The site considered here, on an Asp23/Gls24 family envelope stress response protein from Exiguobacterium, is a largely helical surface where methionines and valines lie among acidic and basic side chains. A binder has to cover the nonpolar groups while leaving the charged ones either paired or in water. The binder is a nanobody (VHH), and each round tests one or more swaps against the best design so far. All structures and binding effects are computed, and only experiments could confirm them.

Target sequence: MPYENGMHSTEGDVNVSRHVVEMIAAVAVKETKHVSFTQEDTKLSERALMKHVKVDESDEGITINLSLYIAYGQSIIKTVTAVQERITQDMDTMLAMTPRSVNVKVVGIQL

Starting nanobody: QVQLQESGGGLVQAGGSLRLSCAASGNISSFILVGWYRQAPGKEREFVAAISNNGGTLYADSVKGRFTISRDNAKNTVYLQMNSLKPEDTAVYYCASGDFDYWGQGTQVTVSS

This is the structural model for those sequences.
Amino acid sequence: MPYENGMHSTEGDVNVSRHVVEMIAAVAVKETKHVSFTQEDTKLSERALMKHVKVDESDEGITINLSLYIAYGQSIIKTVTAVQERITQDMDTMLAMTPRSVNVKVVGIQL
Amino acid sequence: QVQLQESGGGLVQAGGSLRLSCAASGNISSFILVGWYRQAPGKEREFVAAISNNGGTLYADSVKGRFTISRDNAKNTVYLQMNSLKPEDTAVYYCASGDFDYWGQGTQVTVSS
């Protein structure tokens, strides 16, 4: 039986808007402890949060690029991995898609 | 052209329930994802819940376990079942496409203490 949970969702090659992927990633970051798009606790609208997410689409798949701040004293590797796993999980749940990569650049420490 | 219309808002006492509907006119199959958002007076609009065309769901932490999003494709409608309502849930609730190109006009939910 074909595996239906991978890259081959589901409604016949429906083109996924970049903004949908941006929204899913932004929600995932917002719901993950110890990370943020901004250095201080700044409340951003959904559209502003989405502008912090860079999505590149190619024939080889979707690449998601983020620049994040990490809470002081937290393991960078464990925290970045948690973000990558949450985004991957949420994309599978919502879109039945797996990103080619989720790239996280740590740009500083939260204040 | 697709239009979204919310309904089902109203006044309810804390602890009560409401079900919101987001009915689409036009071809809802162009929406991979539909979400609910809310805006309280003086606050920025915030994410509440989303459902995809494959039935996957996401919820804001503040509503998990109390709200349930669902979709009836035959009726071109997305629902938000809101249980255990709190005064903090008072807001105008909007449904929107996942790319935010299409928004409803909003429906008021008021939860009295």

Residues are numbered sequentially along each chain, not by an antibody scheme. At the start, I32 and L33 in the nanobody's CDR1 cover target V16, V20, M23, I24 and M94. In CDR2, S52 and L58 also meet target M94, while F100 in CDR3 lies against target M23, E46, R47 and M50.

## Round 1: D99G

The CDR3 swap D99G is expected to hurt binding severely. The aspartate only grazes target H19 and R47, yet with glycine the model cannot place the nanobody reliably. Such light contacts do not explain so large a loss. One possibility is that glycine loosens the loop that presents the neighbouring F100, and the swap is dropped.

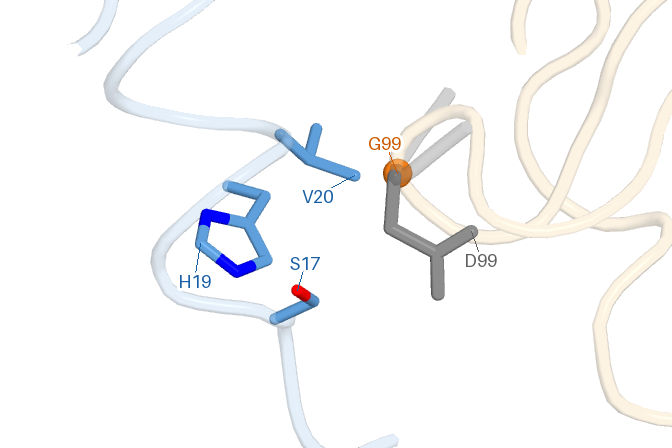
D99G laid onto the earlier design's pose, with the old side chain in gray, the new residue in orange and target S17, H19 and V20 in blue. The close-ups each come from a single predicted structure, whose polar contacts are dashed; the text follows the consensus of the predictions, so the two can differ.

## Round 2: G56A

With G56A in CDR2, the nanobody is less likely to bind, by the model. Glycine and alanine both brush target T93 and M94, but nearby binder S52 loses its hydrogen bond to the M94 backbone. Glycine allows backbone angles that are costly for alanine, so the added methyl may shift the loop. G56 stays.

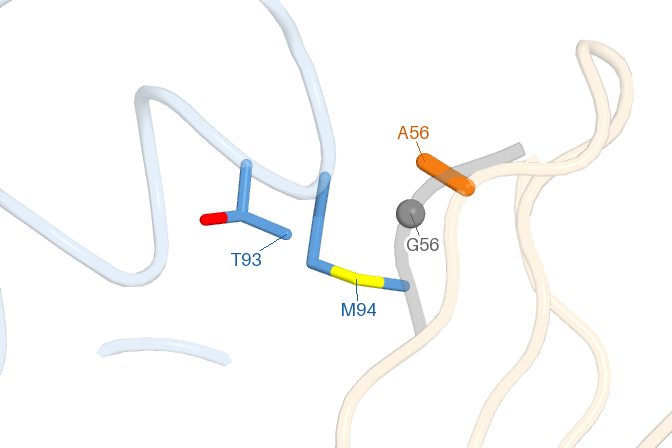
G56A beside target T93 and M94.

## Round 3: D101T

Predicted affinity is essentially unchanged by D101T in CDR3. The aspartate makes only marginal contact with target R47, and threonine has no lasting contact with the target. There seems to be little to lose here, and the starting design is retained.

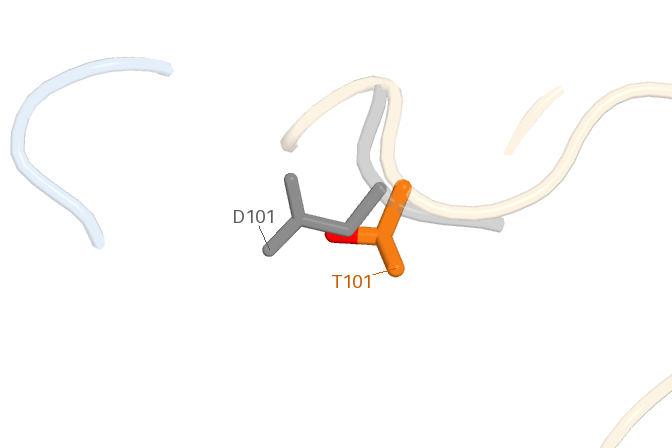
D101T, with no target residue close enough to be drawn.

## Round 4: D101N

D101N is expected neither to help nor to hurt. The neutral amide turns a marginal contact with target R47 into a hydrogen bond, and binder framework residue E44 comes to rest on target K43. These additions bring no clear net benefit, so the swap is not kept.

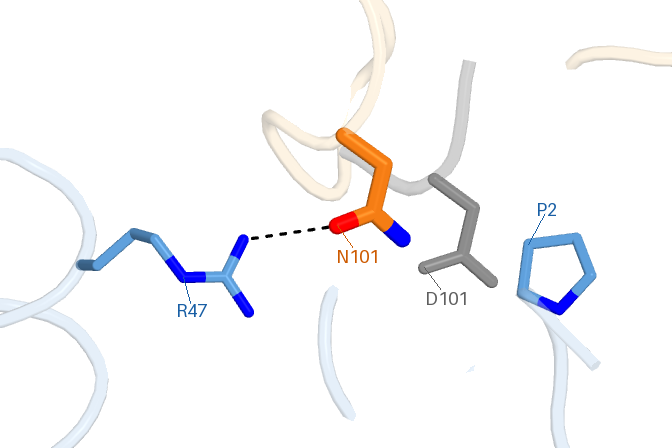
D101N with target P2 and R47.

## Round 5: G98E

G98E, also in CDR3, is expected to enhance affinity. Glycine scarcely reaches target H19 and M23, whereas glutamate lies against target V20, plausibly through the methylene groups of its side chain. Binder E44 again meets target K43, although that contact came without a gain in round 4. Covering V20 or stiffening the loop is the likelier explanation, and this variant becomes the best design so far.

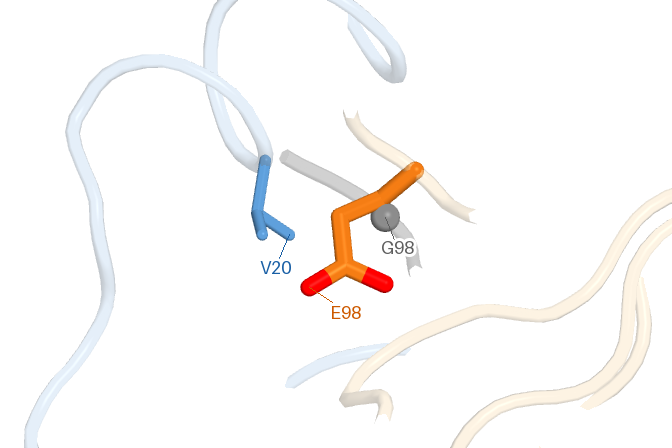
G98E next to target V20.

## Round 6: S29L/L33V

The CDR1 pair S29L/L33V makes binding more likely, by the model. Binder position 29 has no persistent target contact as either serine or leucine. At position 33, leucine touches target V20 and M23, while valine touches M23 and M94. The shorter, branched side chain may fit better against these methionines, but the paired change leaves the credit unassigned. Both swaps are carried forward with G98E.

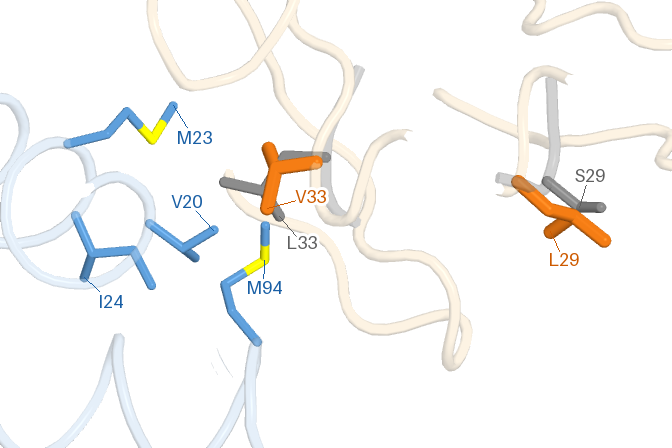
S29L/L33V with target V20, M23, I24 and M94.

## Round 7: Y102M

Y102M, at the end of CDR3, leaves the nanobody about as likely to bind in the model. Neither side chain engages the target steadily, though contacts shift elsewhere. Binder V33 moves from target M23 to V20, and binder E44 trades a salt bridge with target K30 for contact with target L44. Binder Y37 gains target E46, while binder L58 loses target T93. These changes may cancel, and Y102 is retained.

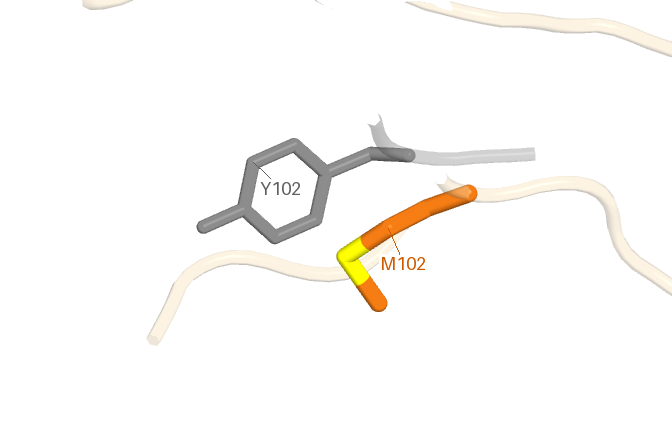
Y102M, with the old binder laid onto the new pose and no target residue near enough to be drawn.

## Round 8: S52Y

The CDR2 swap S52Y is expected to reduce affinity sharply. Serine sits against target M94 and hydrogen-bonds to its backbone, whereas the tyrosine variant has no dependable binding pose. A short side chain reaches the target backbone only at close range, so an aromatic ring probably has no room and cannot put its hydroxyl in the same place. S52 stays.

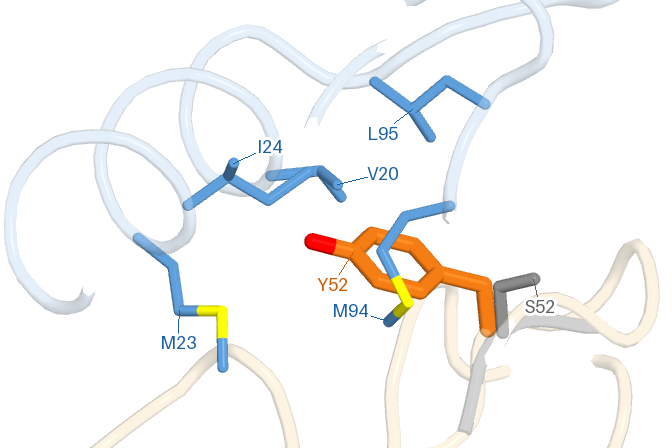
S52Y laid onto the earlier design's pose, with target V20, M23, I24, M94 and L95.

## Round 9: D101Y

D101Y has little effect on expected affinity. In the best design so far, binder D101 now forms a salt bridge with target R47, which tyrosine merely skims. The ion pair may be worth little because water competes for both charges. The swap is not adopted.

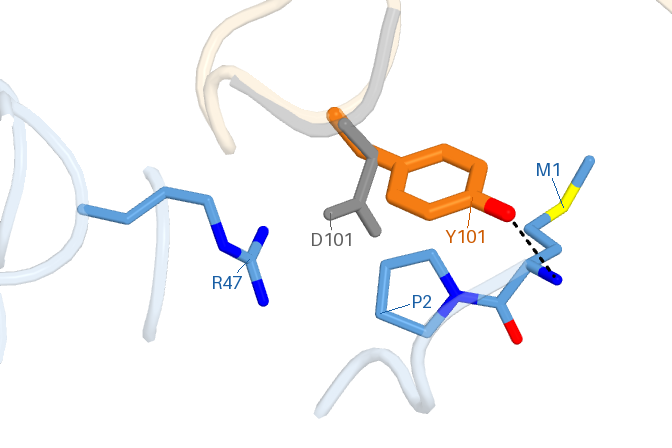
D101Y near target M1, P2 and R47.

## Round 10: A50L/L58I

Together, the CDR2 swaps A50L/L58I are expected to make no appreciable difference. Binder A50 lightly touches target M23 and M94, and leucine there makes firmer contact with M94. Isoleucine at position 58 keeps the leucine's partners, target D90, T93 and M94, while binder E98 gains target M23. The added contact yields no predicted advantage, and the pair is set aside.

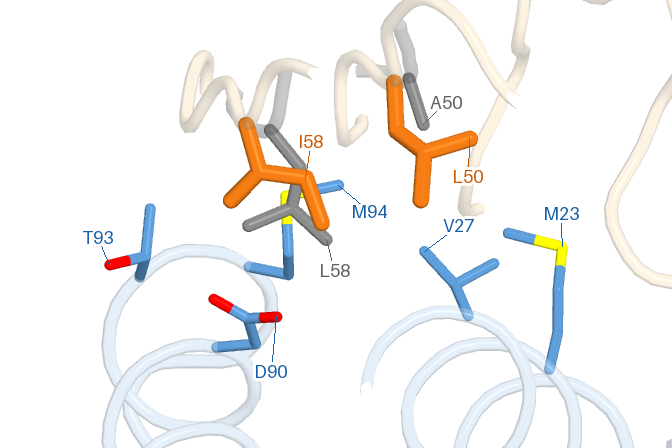
A50L/L58I with target M23, V27, D90, T93 and M94.

## Round 11: E98Q

By the model, E98Q makes binding neither more nor less likely. Glutamine rests on target V20 just as glutamate does. The two are similar in length and shape, which suggests that the benefit at this CDR3 position does not depend on negative charge. E98 remains.

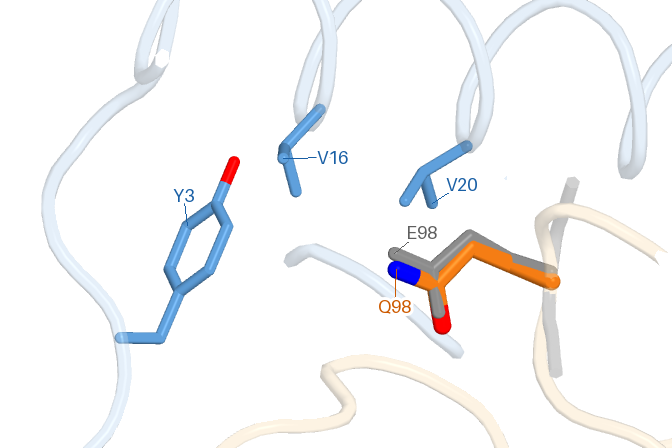
E98Q among target Y3, V16 and V20.

## Round 12: I28L/V33L

I28L/V33L in CDR1 is expected to hurt. Binder position 28 makes no steady target contact with either residue. Leucine at position 33 keeps the valine's contacts with target M23 and M94 and adds V20 and I24, so broader contact does not mean a better fit. The result agrees with round 6 in pointing to valine, although neither round changes position 33 alone. Both swaps are discarded.

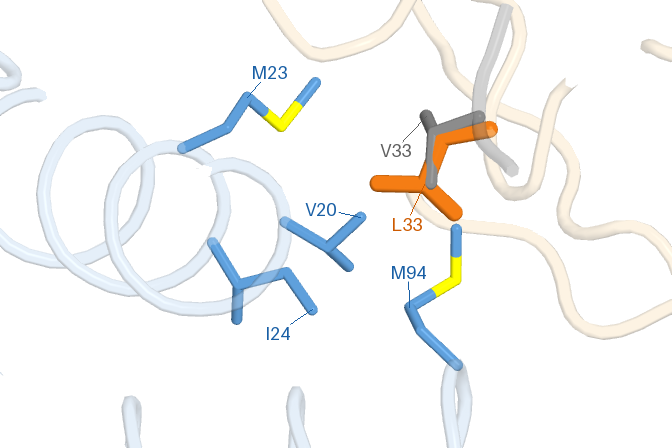
V33L with target V20, M23, I24 and M94.

## Round 13: S52I/G56F

With S52I/G56F in CDR2, the model finds the nanobody far less likely to bind. Beforehand, S52 hydrogen-bonds to the backbone of target M94, and G56 lies at the edge of target T93 and M94. Afterwards, no trustworthy pose emerges. Either bulky residue could crowd this close approach, in line with rounds 2 and 8, and neither is kept.

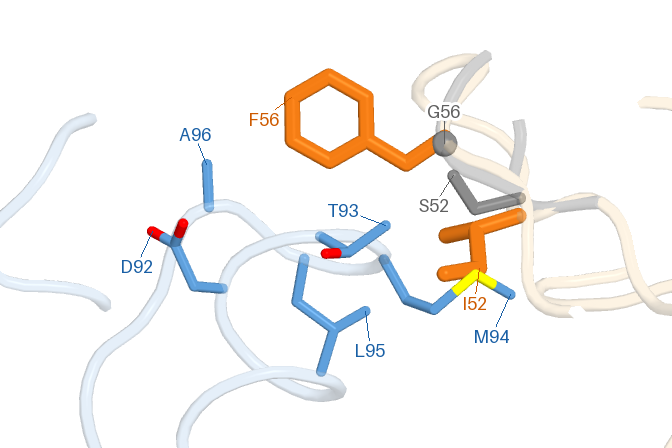
S52I/G56F laid onto the earlier design's pose, with target D92, T93, M94, L95 and A96.

## Round 14: D101M

Affinity is expected to hold steady with D101M. The salt bridge to target R47 gives way to methionine lying against the same residue, perhaps along the nonpolar part of its side chain. The two arrangements appear to serve about equally, and D101 is retained.

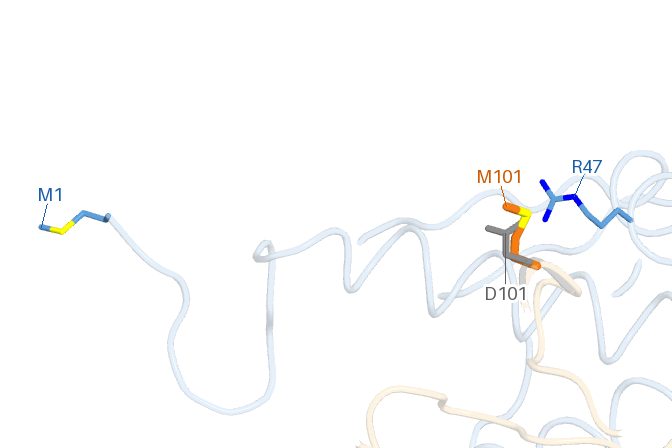
D101M beside target M1 and R47.

## Round 15: F31L/D101R

F31L/D101R is predicted to be roughly neutral for binding. Position 31 in CDR1 has no stable target contact before or after. Arginine at binder position 101 replaces the salt bridge with a positive charge close to target R47. Unless F31L masks a penalty, even charge reversal is tolerated, perhaps because water screens the repulsion. The pair is not carried forward.

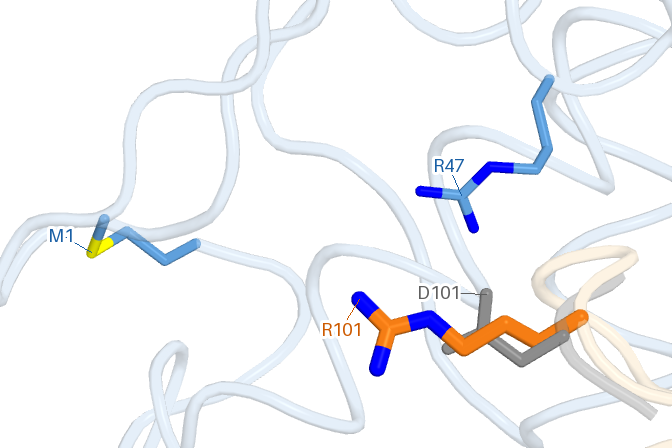
D101R with target M1 and R47.

## Round 16: L58I

On its own, L58I is expected to help. Both isomers contact target D90, T93 and M94, but with isoleucine, binder Y59 gains a backbone hydrogen bond to target R86 and binder V33 gains target V20. Branching closer to the backbone may seat CDR2 slightly differently. Round 10 starts from the same design, so A50L apparently offsets the benefit there. L58I is kept.

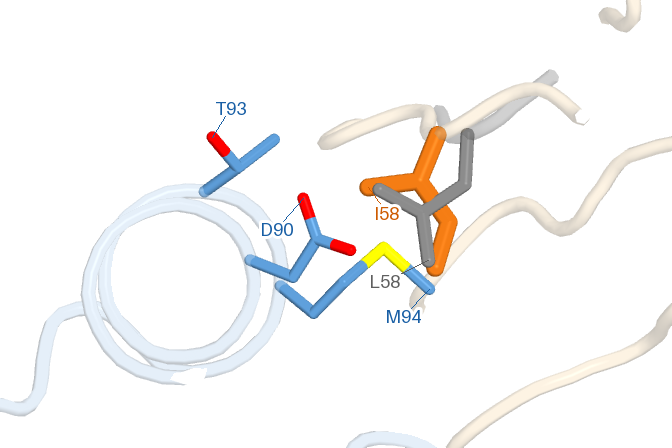
L58I against target D90, T93 and M94.

## The final design and what the target favors

The best design overall carries S29L/L33V/L58I/G98E. By the model, it is far more likely to bind than the starting nanobody, and its interface is predicted with confidence.

Final nanobody: QVQLQESGGGLVQAGGSLRLSCAASGNILSFIVVGWYRQAPGKEREFVAAISNNGGTIYADSVKGRFTISRDNAKNTVYLQMNSLKPEDTAVYYCASEDFDYWGQGTQVTVSS

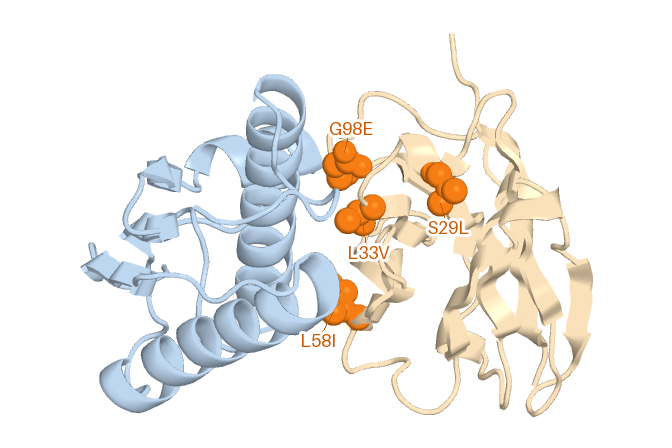
The whole final complex, with the target in pale blue, the binder in pale orange and the side chains that differ from the start as orange spheres.

The predictions favor covering the target's nonpolar patch around V20, M23 and M94 with side chains of modest size: isoleucine at binder position 58 and probably valine at 33. At binder position 98, glutamate or glutamine serves to reach target V20. Binder I32, F47 and F100 extend the nonpolar cover to target V16, V27 and M50, respectively, although no swap tests them.

Near the backbone of target M94, to which binder S52 and N54 hydrogen-bond, the predictions favor a small, polar serine at position 52 and glycine at 56. Framework residues E44, R45 and D61 form modelled salt bridges with target K30, E46 and R86, but their worth is untested, and the tolerance of binder position 101 shows that such a bridge can be dispensable. The changes to avoid, by the model, are added bulk at binder positions 52 and 56, glycine at 99 and, less certainly, leucine at 33 or 50.